Researcher: The target is a DUF3791 domain-containing protein from Clostridium: MTNKYSYKGQDITLDIIMKVEKIISIICEKTGETFEEVLKKFYKSNTYKALQNTESVLWAESSQYIVDELFREWESK

The starting antibody Fv is: VH: EVHLLESGGNLVQPGGSLRLSCAASGFTLSKYTMSWVRQAPGKGLEWVSGVSASGGRTDYADAVKGRFTITRDNSKNTLYLQMNSLRAEDTAIYYCAKSGPGSQWGYPASWGQGTLVTVSS VL: DIQMTQSPSSLSASVGDRVTITCQASQDVSGYLAWYQQKPGKAPELRIYDASNLHTGVPSRFSGSGSGTDFTFTISSLQPEDIATYYCQQKRRLRSTFGPGTKVDIK

Folding the sequences together gives this model.
């Protein structure tokens, strides 16, 4: 697999993958929604787009911080 | 402000049916996990049922599974609990509860005043 | 269903005392545990969520800790308004279980 994500010369692809998996797990546990519903809604979110932008450094925040951002985003719509 | 008003509690005979309503105001019901929690007189809290925000998932305590059905009407912003085959042990105050916002999601944070269901001969 | 226990079932303490209540789950609930305060004739009120986070407006004398199966709720300095029954609650997805409750009184 080619490196998809880097930050200041460091490959952070695994860090982002593990963060995404943890975020989705937390949301499923808190909401009771199916994995498929959570995945679909998460990948459309502005928070996920910010996570993919490695210069945002959002990937360095805790999974719970990112989950909190997602809930704020979804409640505001 | 968030407000939940339960209604429909009554005296019924064993084997009877009853439908509880929870009218919600101050928030959009379909944005949050909603639940029913009951409390028998002088006893502790017992979770009864919940429905996910999307409405695609519902779940029930073992004691009521197959007899109770949680539904909602988003156009009326109202949650329901249909209770069939009622038993004496279903006697309780039934609370409607809304999950908390943000990081509190999934935890009943806003509660109504409850409605009393009595199942007795 | 996950079984929840609480200890003690009741206690009496003086104003200003440190009060500790424990809650134990029959299986791992990670950190998805809440604490509720219920006064007679009233609906329960959320005090702690995710094991250790204070609900908005809750006084700092309340705290919670733990993970997995063993959880602790503490009132650092008991006040008269803290007379209530306290319940823990585990929550995984939609399904949930409350503990049996701990009644807290003033001596």
């Amino acid at each position: 697999m080619t490196n998809k994500y880097s930050y200041k010369g460091q490959d952070i692809t695994l860090d982002i993958i593990m963060k995404v998996e943890k975020i989705i797990s937390i949301i499923c546990e808190k909401t009771g929604e199916t994995f498929e519903e959570v995945l679909k809604k998460f990948y459309k979110s502005n928070t996920y787009k910010a996570l993919q932008n490695t210069e945002s450094v959002l990937w360095a925040e805790s999974s719970q911080y990112i989950v909190d951002e997602l809930f704020r985003e979804w409640e505001s719509k | 402000e968030v407000h939940l008003l339960e209604s429909g509690g009554n005296l019924v005979q064993p084997g009877g049916s009853l439908r509880l309503s929870c009218a919600a105001s101050g928030f959009t019901l379909s944005k949050y996990t909603m639940s029913w929690v009951r409390q028998a007189p002088g006893k502790g809290l017992e979770w009864v049922s919940g429905v996910s925000a999307s409405g695609g998932r519902t779940d029930y305590a073992d004691a009521v599974k197959g007899r109770f059905t949680i539904t909602r009407d988003n156009s009326k912003n109202t949650l329901y609990l249909q209770m069939n085959s009622l038993r004496a042990e279903d006697t309780a105050i039934y609370y409607c509860a809304k999950s908390g916002p943000g990081s509190q999601w999934g935890y009943p944070a806003s509660w109504g005043q409850g409605t009393l269901v009595t199942v007795s001969s | 269903d996950i079984q929840m226990t609480q200890s003690p079932s009741s206690l009496s303490a003086s104003v200003g005392d440190r009060v500790t209540i424990t809650c134990q789950a029959s299986q791992d609930v990670s950190g998805y545990l809440a604490w509720y305060q219920q006064k007679p004739g009233k609906a329960p009120e959320l005090r702690i969520y995710d094991a250790s986070n204070l609900h908005t407006g809750v006084p700092s004398r309340f705290s919670g800790s733990g993970s997995g199966t063993d959880f602790t709720f503490t009132i650092s300095s008991l006040q008269p308004e803290d007379i209530a029954t306290y319940y823990c609650q585990q929550k995984r997805r939609l399904r949930s279980t409350f503990g049996p409750g701990t009644k807290v009184d003033i001596k």

Where do they meet?

Modeller: On a largely helical, acid-rich surface: target C28 to T34 and the nearby F71, E75 and K77. Numbering is sequential along each chain. HC and LC mark the antibody's heavy and light chains, and unmarked residues are the target's. All structures and outcomes here are a model's predictions, plausible but untested by experiment.

Researcher: The first round is HC Y107->G/LC D50->M/LC R93->F. HC Y107 grazes K30, LC D50 salt-bridges it, and LC R93 lies against C28, E29 and G32, with a salt bridge and backbone bond to E29. Does this improve affinity?

Modeller: No, predicted affinity is far poorer, with no reliable pose. Removing two charge pairs could be responsible, but the substitutions aren't separated.

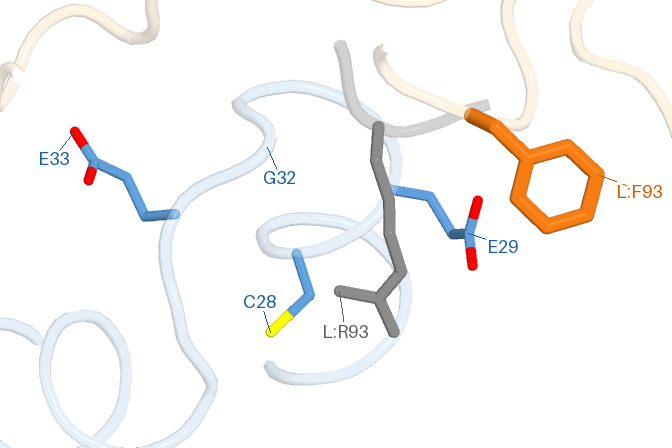
LC R93->F overlaid on the earlier pose near C28, E29 and G32, with the old side chain gray, the new orange and target residues blue. Here and below, any dashes link polar atoms that lie close in one sampled model; the description keeps to bonds found in a majority of the models.

Researcher: Would HC T33->N/S52->R/A53->S/S54->Y help or hurt? HC T33 hydrogen-bonds to T31's backbone, and the other three to E33.

Modeller: It is predicted to hurt badly, leaving no convincing pose. Arginine and tyrosine may crowd the small CDR-H2 residues' network around E33.

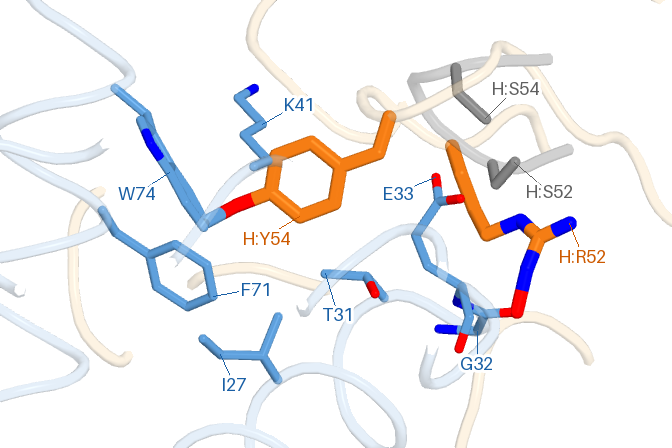
HC S52->R/S54->Y near T31, G32 and E33.

Researcher: LC L94 rests on G32. Could you check whether LC L94->R makes a stronger partner?

Modeller: A far weaker one in the model, which cannot place it confidently. Glycine exposes the target's backbone, which probably suits leucine better than a long, charged side chain.

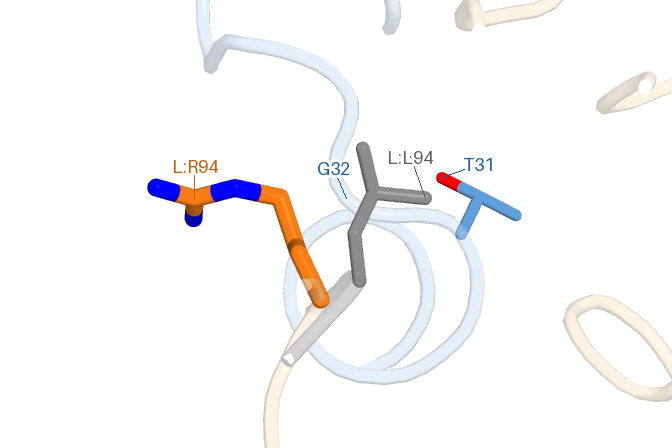
LC L94->R beside T31 and G32.

Researcher: HC W105 covers K30, T31, F71 and E75. Tell me what HC W105->S does to affinity.

Modeller: Predicted affinity is about unchanged, so we keep the starting design. Serine touches only T31, while LC K91 gains packing against K30. The large ring seems dispensable here.

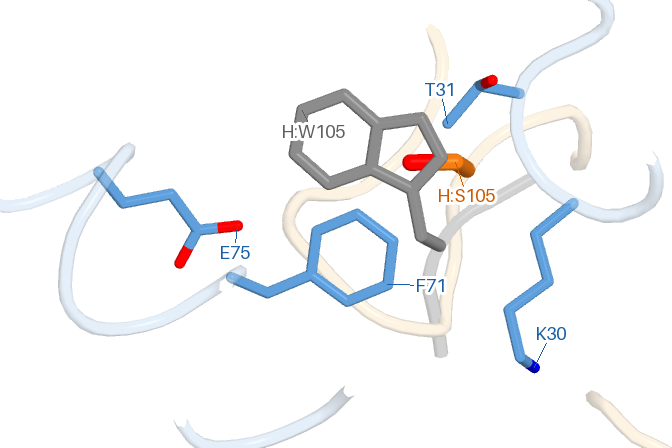
HC W105->S among K30, T31, F71 and E75.

Researcher: Would ordering HC T33->I/R57->N/P101->A/W105->Y give me a better binder? HC T33 bonds to T31's backbone, HC R57 leans on T34, HC P101 brushes E75, and HC W105 covers the patch around F71.

Modeller: Yes, a far better predicted binder, and it becomes the running best. Isoleucine packs against T31, tyrosine against T31 and F71, and asparagine hydrogen-bonds to E33 and E37. Alanine still brushes E75. LC R93 loses its E29 salt bridge but bonds to E33's backbone. Better nonpolar fit around T31 may contribute, though this round credits no single substitution.

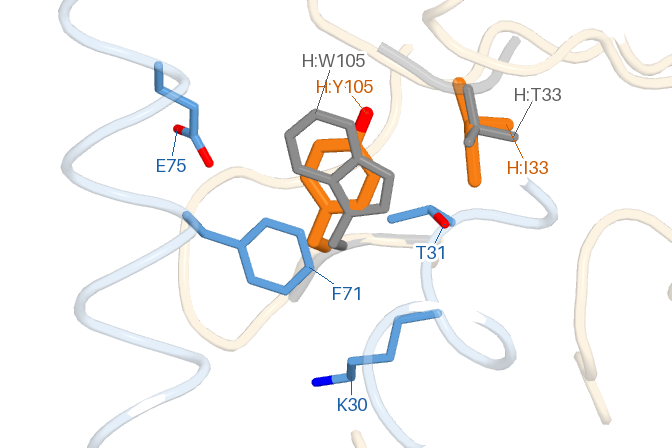
HC T33->I/W105->Y around T31 and F71.

Researcher: HC S103 bonds to K30 through its backbone. Does HC S103->T beat the running best?

Modeller: No, computed affinity is about equal, and serine stays. Threonine keeps that bond and reaches D68 and R72, but HC K31 and HC G102 lose bonds to E75, perhaps cancelling the gain.

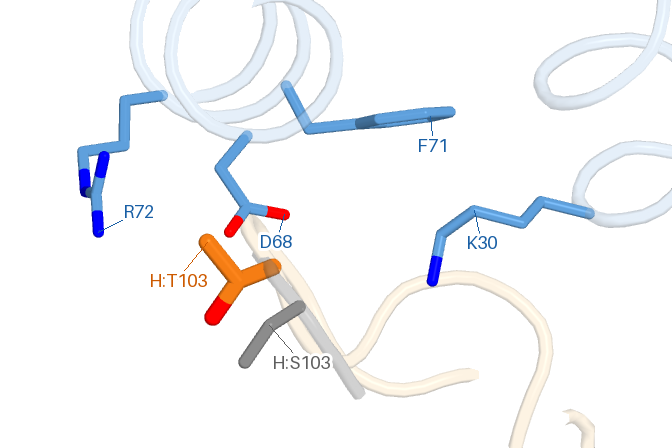
HC S103->T near K30, D68 and R72.

Researcher: Would HC A53->Y/LC Y32->F/LC D50->M help or hurt? HC A53's backbone bonds to E33, LC Y32 lies against E29, and LC D50 pairs with K30.

Modeller: It hurts greatly in the prediction, and no dependable pose emerges. Both rounds containing LC D50->M go this way, casting suspicion on the lost salt bridge, though crowding near E33 could also matter.

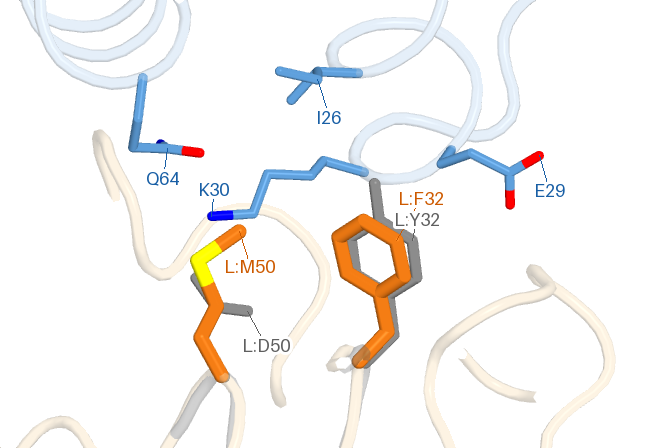
LC Y32->F/D50->M overlaid on the earlier pose near E29 and K30.

Researcher: LC N53 has no lasting target contact. Does LC N53->R give a stronger partner?

Modeller: Yes, a stronger one as modelled, and it is carried forward. Arginine forms a salt bridge with D68. Its reach and positive charge apparently recruit an extra acid, outweighing the loss of HC G102's bond to E75.

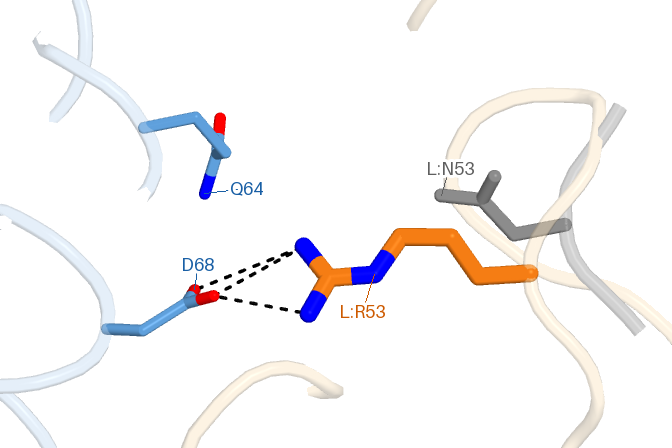
LC N53->R near Q64 and D68.

Researcher: What does HC S103->T/HC Q104->E/LC R92->L do to affinity? HC S103 now skims K30 and D68, HC Q104 has no stable contact, and LC R92 salt-bridges E29.

Modeller: It raises predicted affinity, giving a new running best. Threonine packs against D68 and R72, leucine against E29, and glutamate stays clear of the target. HC Y32 gains packing on E75 and LC Y32 on K30, although two hydrogen bonds go and LC R53 sits near the like-charged R72. Threonine alone was neutral earlier, so its companions or the changed background probably matter.

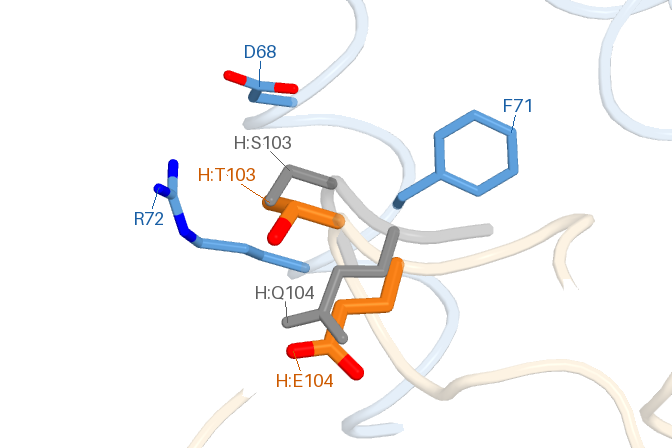
HC S103->T/Q104->E near D68, F71 and R72.

Researcher: HC A101 now sits against E75. Would HC A101->Y be a better binder to order?

Modeller: No, a worse one by prediction. Tyrosine also touches E75, but HC K31 loses its bond to that residue's backbone. The ring may be too bulky.

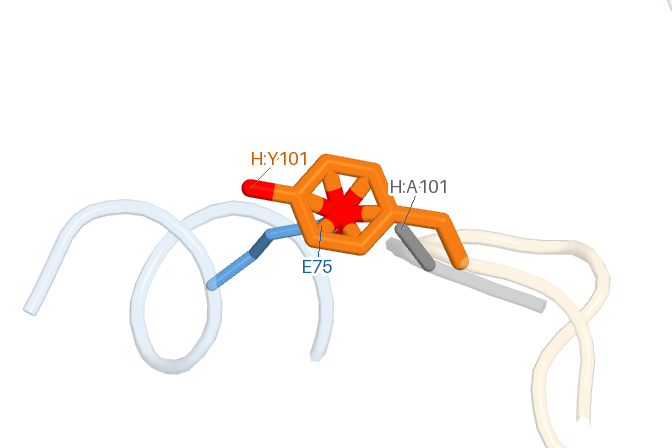
HC A101->Y beside E75.

Researcher: Does HC Y32->K/HC Y107->Q/LC R53->H/LC K91->W improve affinity? HC Y32 packs against and hydrogen-bonds to E75, LC R53 pairs with D68, and the other two graze K30.

Modeller: No, expected affinity is far poorer, with no trustworthy pose. Disturbing the E75 and D68 contacts together is a plausible cause, as is tryptophan's bulk.

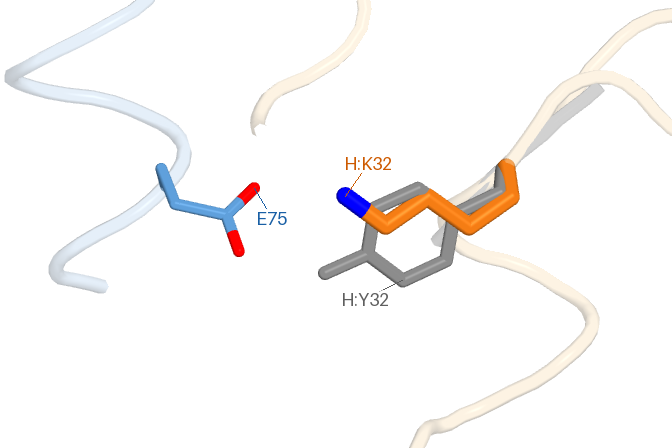
HC Y32->K overlaid on the earlier pose beside E75.

Researcher: Would HC A101->P, restoring proline where alanine meets E75, help or hurt?

Modeller: Neither, really, in the model, so alanine stays. Proline makes the same contact. Compact residues seem interchangeable here, suggesting alanine did not drive the earlier gain.

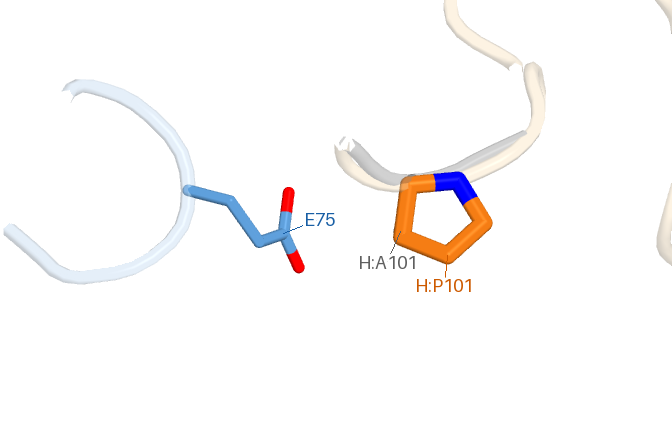
HC A101->P beside E75.

Researcher: Could you check HC S54->H/HC N57->H/LC K91->Y for a stronger partner? HC S54 bonds to E33, HC N57 to E33 and E37, and LC K91 just reaches K30.

Modeller: It is predicted to be far weaker, and the pose changes. HC H54 skims Q10 and D15, HC H57 meets V57, W59 and A60, and LC Y91 has no consistent contact. The histidines may not fit around E33.

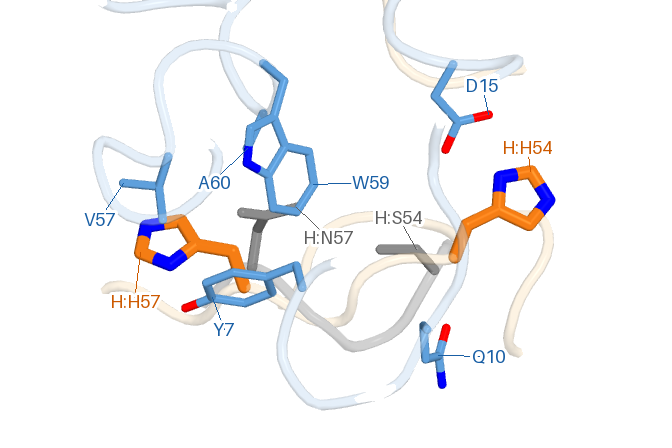
HC S54->H/N57->H in an overlay with Q10, D15, V57 and W59.

Researcher: HC Y105 rests on T31 and F71. Tell me what HC Y105->R does.

Modeller: It lowers predicted affinity. In a different pose, arginine salt-bridges E61, bonds to S56's backbone and lies along V57 and L58. Since serine was tolerated earlier, burying a charge near F71 seems a likelier problem than losing the ring.

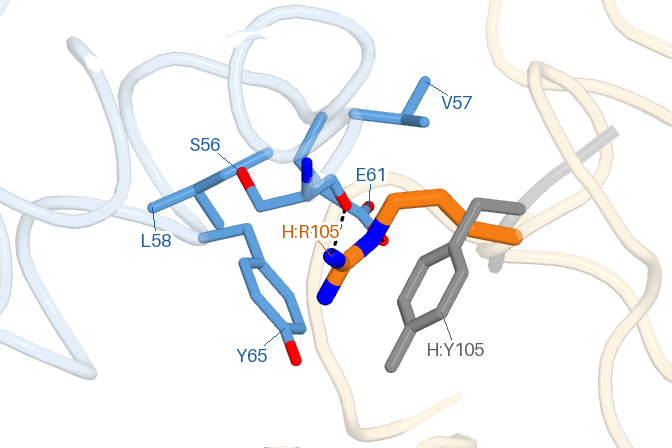
HC Y105->R in an overlay with S56, V57, L58 and E61.

Researcher: Would ordering HC S54->H/HC T103->G/LC R93->Y/LC L94->Y get me a better binder? In order, the old residues contact E33, D68 with R72, E29's backbone, and G32.

Modeller: No, a far worse one as computed. The pose shifts: histidine bonds to E21 and glycine to K22 through their own backbones, while the tyrosines meet L14, D15, M18 and W59. Bonds to E33 and E75 vanish. Changing so many contact points together probably unseats the antibody.

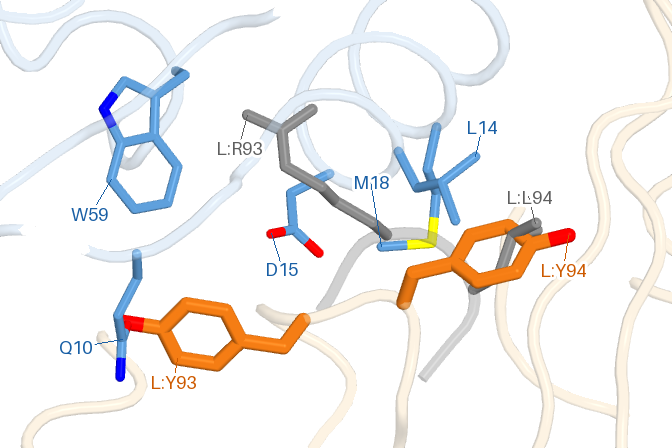
LC R93->Y/L94->Y in an overlay with L14, D15, M18 and W59.

Researcher: Does HC S52->T/HC Y105->H/LC R53->F improve on the running best? HC S52 bonds to E33, HC Y105 covers T31 and F71, and LC R53 pairs with D68.

Modeller: No, modelled affinity is far poorer. Threonine merely packs against E33, and phenylalanine gives up the D68 bridge. Histidine touches F71 and bonds to E75, but HC Y32's bond to E75 and HC A53's to E33 disappear. These polar losses likely add up.

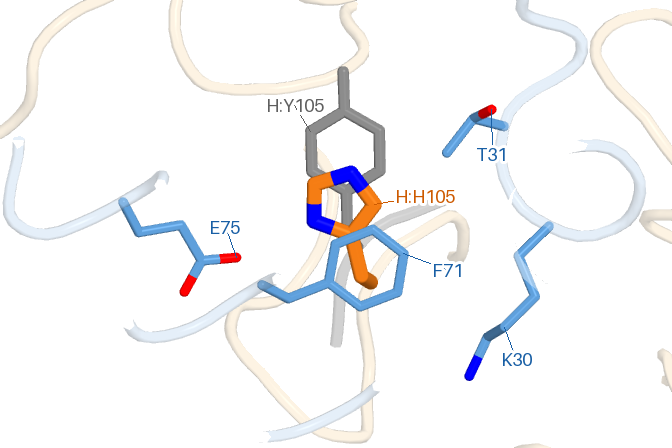
HC Y105->H among K30, T31, F71 and E75.

Researcher: LC R93 now holds E29 backbone to backbone. Would LC R93->F alone help or hurt?

Modeller: Neither, by prediction, so arginine stays. Phenylalanine keeps that bond, which needs no particular side chain, and packs against C28, E29 and G32. This points toward the first round's other substitutions, although the background has since changed.

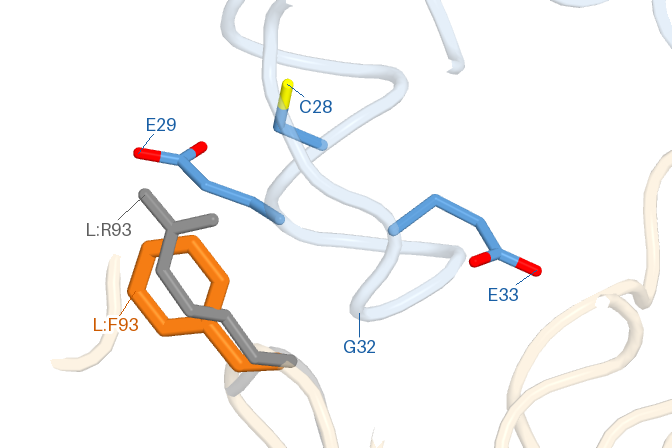
LC R93->F beside C28, E29 and G32.

Researcher: HC N57 bonds to E33 and E37. Does HC N57->R make a stronger partner?

Modeller: No, an equivalent one in the prediction, and asparagine stays. Arginine returns to T34, and HC S52 loses its E33 bond. The contacts don't explain why this costs so little.

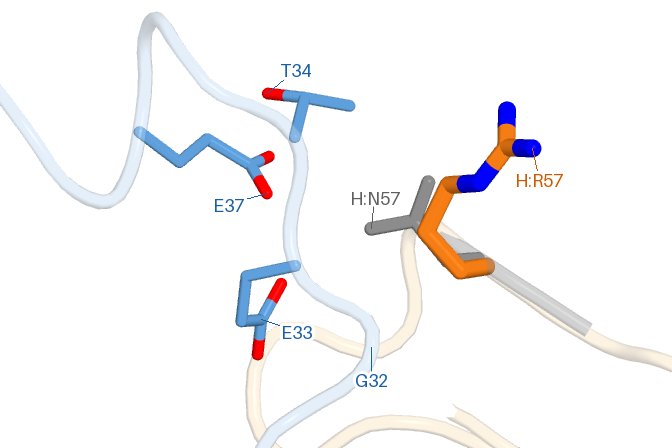
HC N57->R near E33, T34 and E37.

Researcher: Which design is best overall?

Modeller: The one carrying HC T33->I/R57->N/P101->A/S103->T/Q104->E/W105->Y and LC N53->R/R92->L. It is predicted to bind far better than the start, with a confidently modelled interface.

Its sequence is: VH: EVHLLESGGNLVQPGGSLRLSCAASGFTLSKYIMSWVRQAPGKGLEWVSGVSASGGNTDYADAVKGRFTITRDNSKNTLYLQMNSLRAEDTAIYYCAKSGAGTEYGYPASWGQGTLVTVSS VL: DIQMTQSPSSLSASVGDRVTITCQASQDVSGYLAWYQQKPGKAPELRIYDASRLHTGVPSRFSGSGSGTDFTFTISSLQPEDIATYYCQQKLRLRSTFGPGTKVDIK

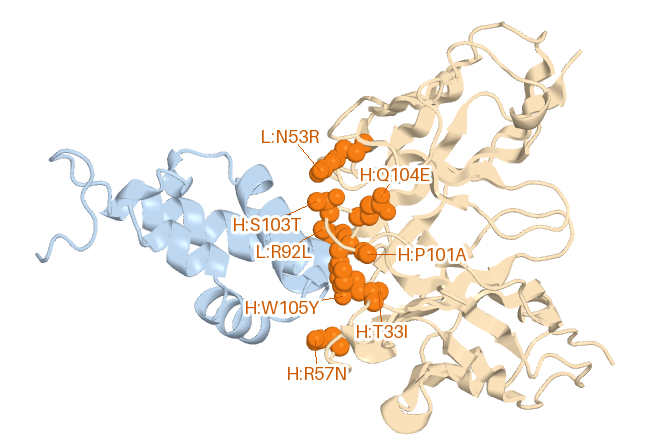
The final complex, with the target pale blue, the binder pale orange and side chains that differ from the start as orange spheres.

Researcher: What does this target want from a binder?

Modeller: The predictions favor arginine at LC 53 for D68 and leucine at LC 94 over G32, both supported by single substitutions. Grouped changes suggest small residues at HC 52 to 54 to hydrogen-bond E33, an acid at LC 50 for K30, tyrosine at HC 32 for E75, and uncharged packing from HC 33 and HC 105 around T31 and F71. HC 57 and LC 93 allow some variety, while HC 101 prefers something compact.

Avoid bulk around E33 or at HC 101. Acidic as this surface is, the predictions favor added positive charge only where it can reach an acid, and disfavor arginine at LC 94 or HC 105.